# Swaps in a minibinder against a Labrys nuclear transport factor 2 family protein

The target was a nuclear transport factor 2 family protein from Labrys, possibly a single domain of it.

Target sequence: MSDRDRIEAMVRETYARRCAGDIDGFMAMFGPEPRFRLAGDEILGDLTVEIRGHKDVRAVLERLTNAWDWSDYRVDAVVVDGDRAVVHGKGTMFYVPKQQRIATETLDILTIADGKITDFVEFCDTHMAARAMDLLPV

Starting binder: SKKREKAKKRFEKKFNRKKERHIKKNGYKSEEFDEQYEIHYEFQYDFYMLMFDIRERQKKKKKKK

The two are predicted to dock like this:
């Protein structure tokens, strides 16, 4: 099994765990000092602030996983180049607190070291996310 | 802390203003709506205070330099 194949398999497993809401299993795919941020304008507020450290990254991702039901999301493509993976996915995500369905598409950039995720940047439809969470100016 | 209590009050004021606008725009209120908005409030508040605490911790690390 090539290194590229191993990275792709690890990445697809990460998203399977994320989409199942398995926060313990999802966080186990991260290294000891990961970084996470949602790419976007400050209109999303604190979601676009880079979070550092396994504890703080878990705290953020756990809450997002509880608020957003990802069971209808699927990975469309994984592109691996060296220590980086780009994950394209789409689906209808469900914002649990307001019971709202949002069609969305994501592009995630992961950096991998020693078989673990060290950097996670997510690009998504930030307007739809902000609207669902009542973050837009009225 | 006093900073934290001020942050809580700012969040509550902002959230209640948005809730009032939503009710006015959609023209109704029900027990089901109230329950949904309470769940939405709980998530938003918890997340807002988590991020407040993260940023305060990061400010303290910068001051040690």
């Amino acid at each position: 099994m090539s290194d590229r194949d191993r990275i792709e398999a690890m990445v697809r497993e990460t998203y399977a765990r994320r989409c199942a809401g398995d926060i313990d299993g999802f966080m186990a795919m991260f290294g000891p000092e990961p970084r996470f941020r949602l790419a976007g304008d400050e209109i999303l507020g604190d979601l676009t602030v880079e979070i550092r450290g396994h504890k703080d990254v878990r705290a953020v991702l756990e809450r997002l996983t509880n608020a957003w039901d990802w069971s209808d999301y699927r990975v469309d493509a994984v592109v691996v180049d060296g220590d980086r993976a780009v994950v394209h996915g789409k689906g209808t995500m469900f914002y649990v607190p307001k019971q709202q369905r949002i069609a969305t598409e994501t592009l995630d950039i992961l950096t991998i070291a020693d078989g673990k995720i060290t950097d996670f940047v997510e690009f998504c439809d930030t307007h739809m996310a902000a609207r669902a969470m009542d973050l837009l100016p009225v | 802390s006093k900073k934290r209590e001020k942050a809580k009050k700012r969040f509550e004021k902002k959230f209640n203003r948005k809730k009032e606008r939503h009710i006015k725009k959609n023209g109704y209120k029900s027990e089901e709506f109230d329950e949904q908005y309470e769940i939405h409030y709980e998530f938003q508040y918890d997340f807002y205070m988590l991020m407040f605490d993260i940023r305060e911790r990061q400010k303290k690390k910068k001051k040690k330099k």

Nothing was measured in a lab: the structures were predicted, and each effect was judged from the modelled interface.

## Arginine in place of Met51, lysine in place of Ile54

On the binder's second helix, Met51 lay against target Asp46 and Ile51, and Ile54 against target Asp56. The predicted effect was strongly negative. The binder could not be placed reliably, so no contacts explained the loss.

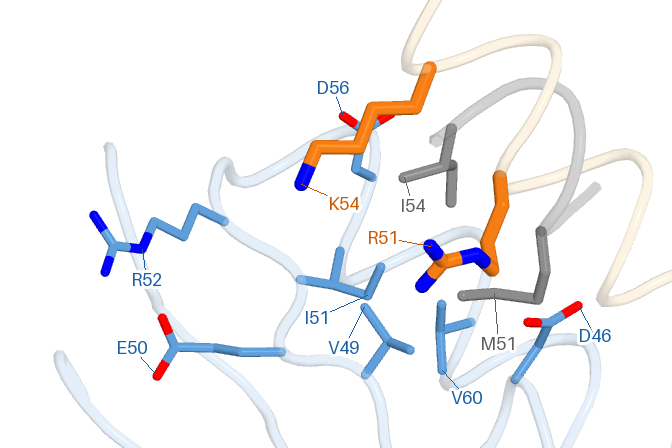
Arginine and lysine (orange) in place of Met51 and Ile54 (gray), with target residues including Asp46, Ile51 and Asp56 in blue. Each close-up shows one of several predicted models, with close polar atoms joined by dashes; a bond that most other predictions lack is treated as absent in the text.

## Methionine in place of Lys18, glutamate in place of His40, leucine in place of Met51

Lys18, on the binder's first helix, hydrogen-bonded to the backbone of target Asp134. On the second, His40 bonded to target Tyr95 and Asp134, while Met51 touched target Asp46 and Ile51. This variant was a better predicted binder and became the best design so far. Met18 rested on target Asp134, Glu40 kept the Tyr95 bond, and Leu51 met target Asp46 and Leu47. Leucine may have suited that partly nonpolar patch, but no swap was isolated.

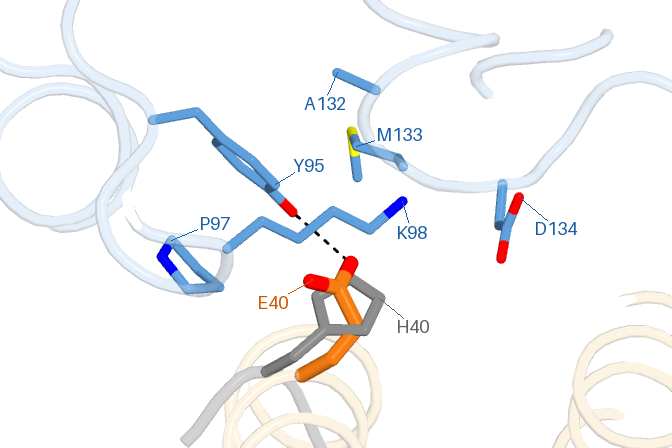
Glutamate in place of His40, near target Tyr95 and Asp134.

## Valine in place of Met18, isoleucine in place of Phe47, glutamate in place of Gln58

Binder Met18 touched target Asp134. On the second helix, Phe47 contacted target Leu47, Val60, Arg63 and Leu64, and Gln58 grazed target Glu50, Ile51 and Arg52. Together the swaps were expected to hurt. Ile47 lost target Val60, and Glu58 sat near target Asp56, suggesting thinner packing and charge repulsion.

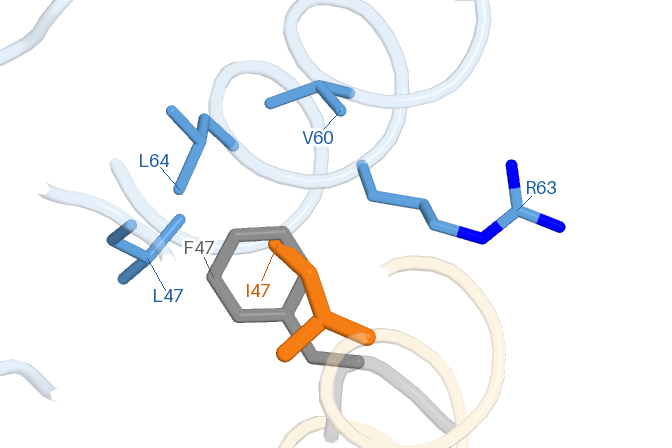
Isoleucine in place of Phe47, near target Leu47, Val60 and Leu64.

## Lysine in place of His22

His22, on the binder's first helix, only brushed target Asp134. The swap brought a predicted gain and was kept. Lys22 formed a salt bridge with that aspartate, which probably outweighed the nearby positive charge of target Lys98.

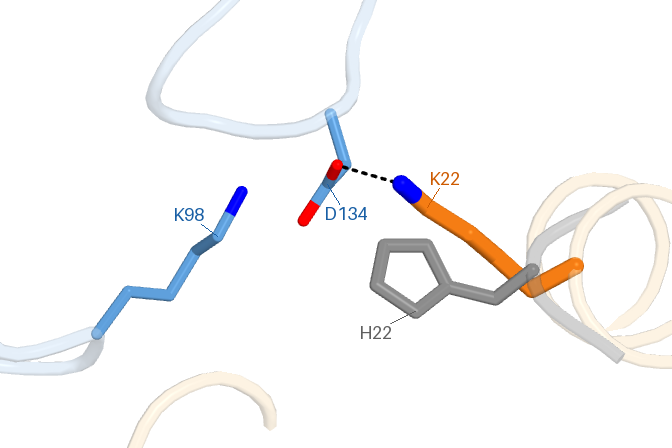
Lysine in place of His22, near target Lys98 and Asp134.

## Leucine in place of both Gln36 and Phe47

On the second helix, Gln36 had no lasting target contact, whereas Phe47 lay against target Leu47, Val60, Arg63 and Leu64. The predicted effect was positive, and both swaps were carried forward. Binder Leu47 touched only target Leu47, while binder Leu51 gained target Ile51. A smaller side chain may have let the helix settle, though the contacts gave no clear explanation.

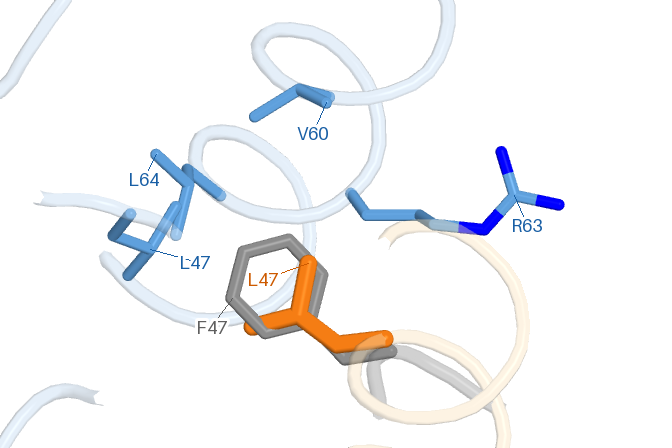
Leucine in place of Phe47, near target Leu47, Val60 and Leu64.

## Leucine in place of Phe43, isoleucine in place of Gln58

Phe43, on the second helix, nestled among target Ala67, Tyr95, Pro97 and Met133; Gln58 hardly reached the target. This variant was a poorer predicted binder than the best design so far. Leu43 lost target Tyr95 and Met133, and Ile58 found no steady partner. Leucine was perhaps too small to replace the ring.

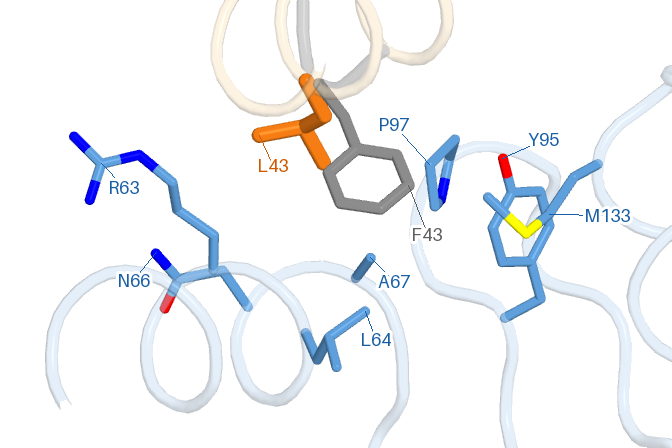
Leucine in place of Phe43, near target Tyr95, Pro97 and Met133.

## Methionine in place of Leu50

Leu50, on the second helix, rested on target Ala59, Val60 and Arg63. The swap was predicted to be deleterious. Met50 touched the same residues, so the cause may have been shape or methionine's greater flexibility.

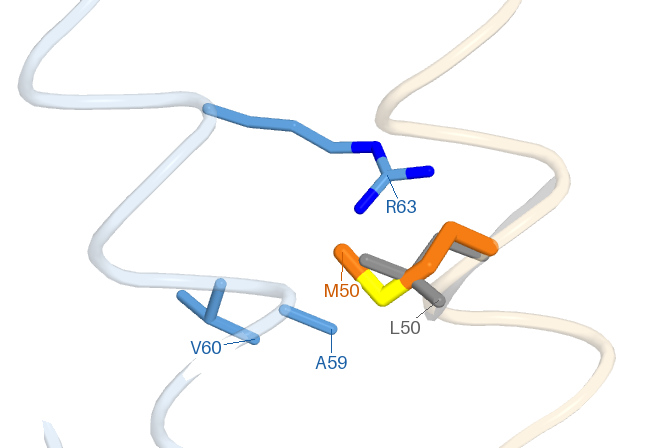
Methionine in place of Leu50, near target Ala59, Val60 and Arg63.

## Valine in place of Ile39, glutamate in place of Asp46

On the binder's second helix, Ile39 touched target Pro97, and Asp46 lay against target Arg63 in a salt bridge. The result was a predicted loss. Val39 still met the proline, while Glu46 kept the bridge but lost the packing, so the shorter acid possibly fitted better.

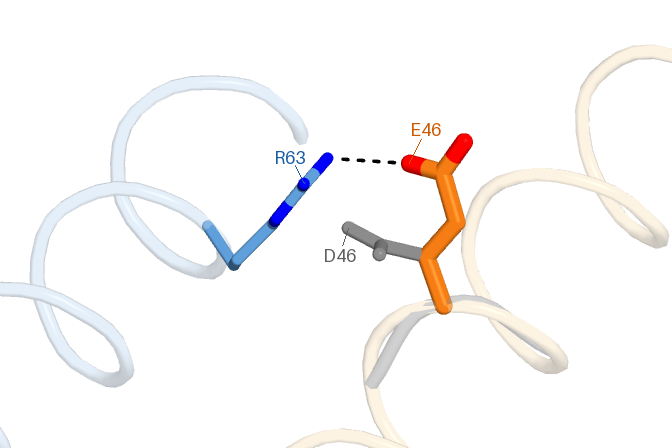
Glutamate in place of binder Asp46, near target Arg63.

## Glutamine in place of Glu40, leucine in place of Phe43, glutamate in place of Gln58

Binder Glu40 touched target Pro97, Lys98 and Met133, close to the like-charged Asp134. Binder Phe43 contacted target Ala67, Tyr95, Pro97 and Met133, and Gln58 was peripheral. A large predicted loss followed. Gln40 hydrogen-bonded to target Tyr95 and Asp134, but Leu43 again lost target Tyr95 and Met133. The new bonds apparently could not compensate.

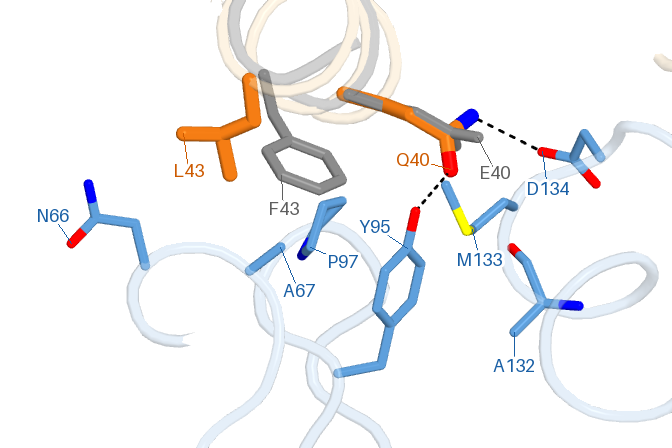
Glutamine and leucine in place of Glu40 and Phe43, near target Tyr95 and Asp134.

## Leucine in place of Arg21, arginine in place of Leu51, methionine in place of Arg55

Binder Arg21 (first helix) and Arg55 (second) bonded to the target backbone at Pro137 and Glu50 respectively, and Leu51 touched target Asp46, Leu47 and Ile51. The predicted effect was negative. Both bonds vanished, and Arg51 gave up target Leu47 while bonding to the backbone of target Asp46 and Val49, probably a poor trade.

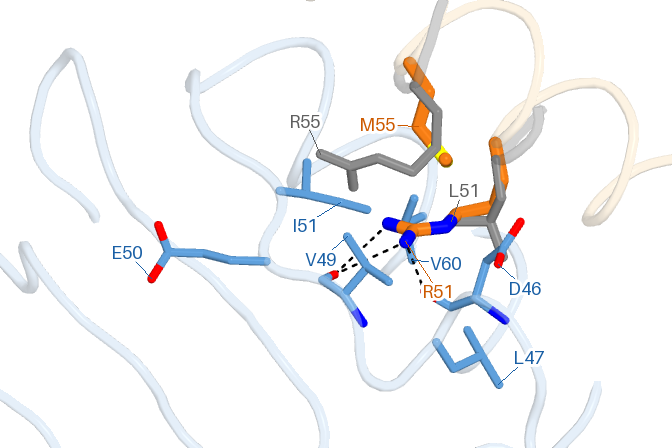
Arginine and methionine in place of Leu51 and Arg55, near target Asp46 and Val49.

## Phenylalanine in place of Gln44, isoleucine in place of Asp46

Gln44, on the second helix, touched target Met133 and bonded to its backbone; binder Asp46 paired with target Arg63. The swaps were expected to hurt badly. No reliable complex emerged, leaving added bulk and the removed salt bridge as guesses at the cause.

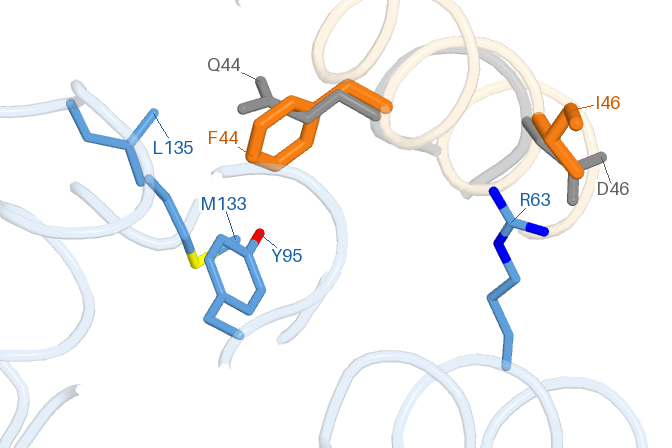
Phenylalanine and isoleucine in place of binder Gln44 and Asp46, with target Arg63 and Met133.

## Alanine in place of Met18, phenylalanine in place of Gln44

Binder Met18 leaned on target Asp134, and Gln44 on target Met133. This variant was a far poorer predicted binder. Ala18 touched target Leu135, and Phe44 spread over target Met133 and Leu135 through Pro137. Binder Phe43 lost target Tyr95 and Met133, suggesting that the new ring displaced its neighbour.

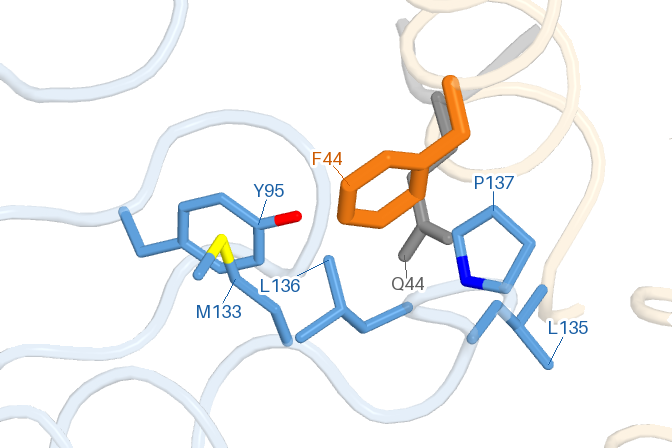
Phenylalanine in place of Gln44, near target Met133 and Leu135.

## Alanine in place of Gln58

Binder Gln58 skimmed target Glu50, Ile51 and Arg52. The swap was predicted to be roughly neutral and was not kept. Ala58 made no steady contact, so the glutamine probably contributed little.

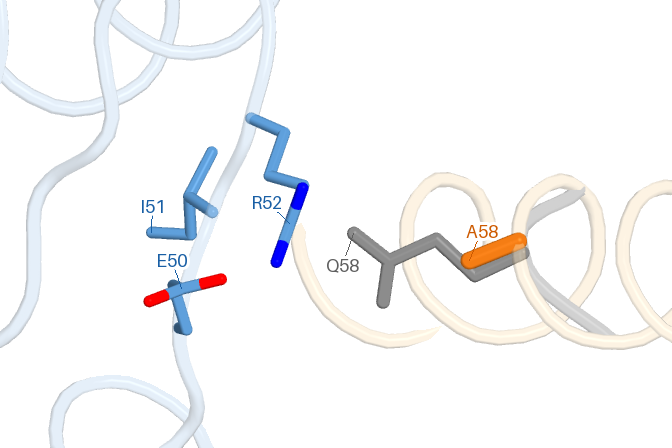
Alanine in place of Gln58, near target Glu50, Ile51 and Arg52.

## Lysine in place of Ile39, leucine in place of Gln44

Binder Ile39 touched target Pro97, and Gln44 bonded to the backbone of target Met133. The pair was expected to help and entered the best design so far. Lys39 kept the proline contact, Leu44 lay on the methionine without the bond, and binder Tyr37 gained target Lys98. A medium-sized nonpolar side chain plausibly suited Met133, although neither swap was tested alone.

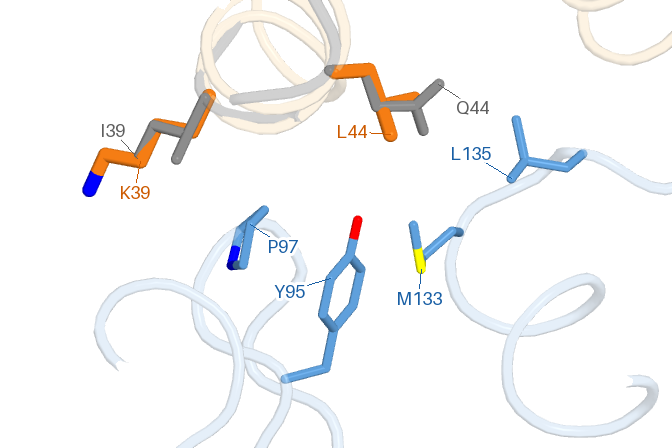
Lysine and leucine in place of Ile39 and Gln44, near target Pro97 and Met133.

## Phenylalanine in place of both Lys22 and Ile54, valine in place of Leu47

Binder Lys22 paired with target Asp134, binder Leu47 touched target Leu47, and Ile54 met target Asp56. The combination was predicted to be strongly deleterious. Val47 added target Arg63 and Phe54 added target Ile51, but Phe22 had no steady partner and binder Arg21 lost its bonds to the target backbone. The first helix had probably lost its polar anchors.

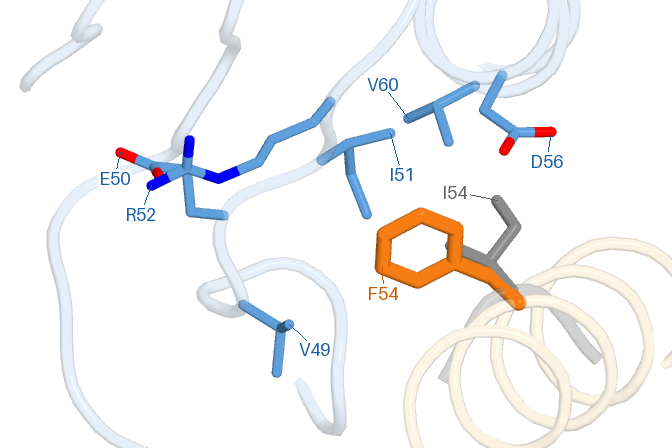
Phenylalanine in place of Ile54, near target Ile51 and Asp56.

## Methionine in place of Phe43, glutamate in place of Gln58

Binder Phe43 spanned target Ala67, Tyr95, Pro97 and Met133, while Gln58 sat at the fringe. The swaps gave a predicted loss. Glu58 made no lasting contact, and Met43, like leucine earlier, missed target Tyr95 and Met133, again suggesting a preference for the ring.

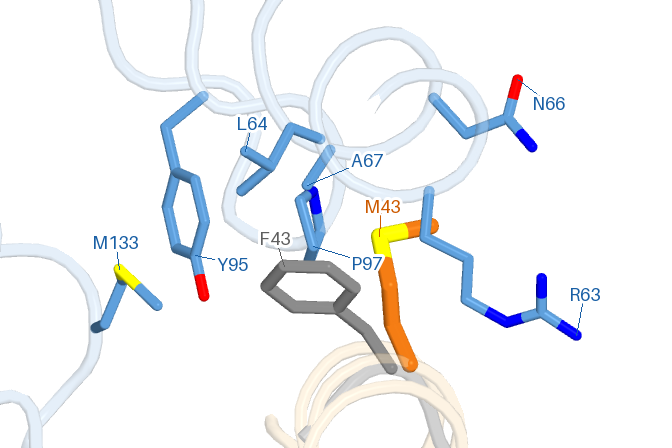
Methionine in place of Phe43, near target Ala67, Tyr95 and Pro97.

## Valine in place of Arg55

Binder Arg55 lay on target Asp46 and Val49, bonding to the latter's backbone. The prediction was essentially unchanged, and arginine stayed. Val55 touched both residues without the bond, which therefore seemed dispensable.

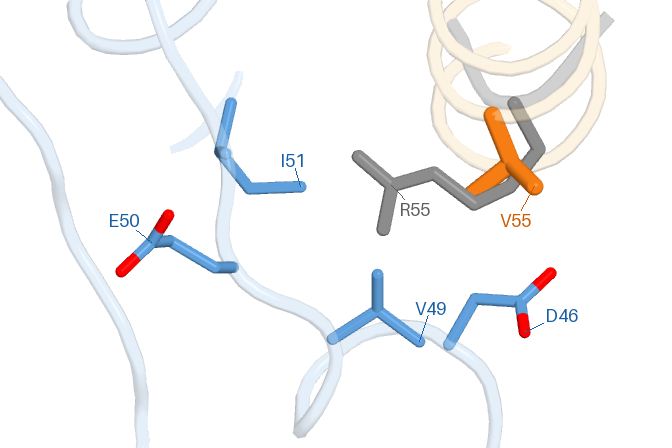
Valine in place of Arg55, near target Asp46 and Val49.

## Leucine in place of Glu40, isoleucine in place of Leu44

Binder Glu40 hydrogen-bonded to target Tyr95 and touched target Lys98, Met133 and Asp134; binder Leu44 also touched that methionine. The predicted effect was strongly negative. Leu40 lost the bond and the contacts with target Lys98 and Met133, while Ile44 kept its partner. The missing polar group or isoleucine's different branching may have been responsible.

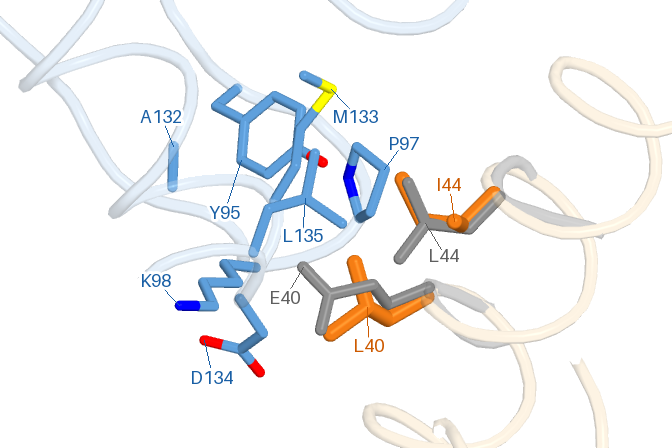
Leucine and isoleucine in place of binder Glu40 and Leu44, near target Tyr95 and Met133.

## The final design and what the target favored

The best design overall, a far better predicted binder than the start, carried Met18, Lys22, Leu36, Lys39, Glu40, Leu44, Leu47 and Leu51.

Final binder: SKKREKAKKRFEKKFNRMKERKIKKNGYKSEEFDELYEKEYEFLYDLYMLLFDIRERQKKKKKKK

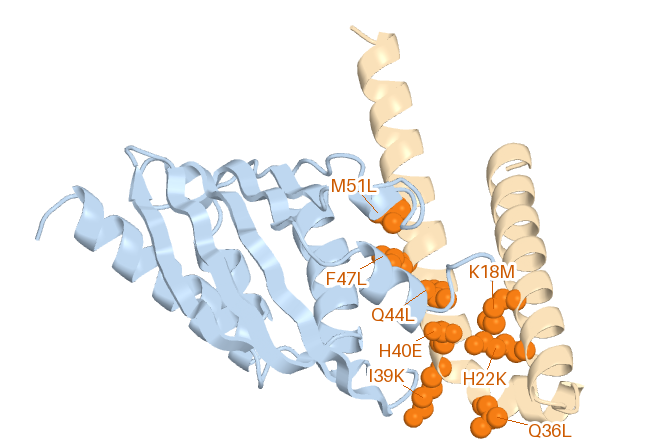
The final complex, with the target pale blue, the binder pale orange and the changed side chains as orange spheres.

The predictions favored a nonpolar face on the binder's second helix: Phe43 against target Tyr95, Pro97 and Met133, with leucines at 44, 47, 50 and 51 covering target Met133, Leu47, Val60 and Ile51. Of these, only Leu50 was tested alone.

Around that face they favored polar partners: Lys22 for target Asp134, Glu40 for target Tyr95, binder Asp46 for target Arg63, and Arg21 for the backbone of the target's tail. Binder positions 55 and 58 tolerated valine and alanine respectively.

The predictions disfavored methionine at binder position 50. They also went against variants that removed the ring at 43, put phenylalanine at 44 or arginine at 51, or made those polar partners nonpolar, although that evidence came from combined swaps.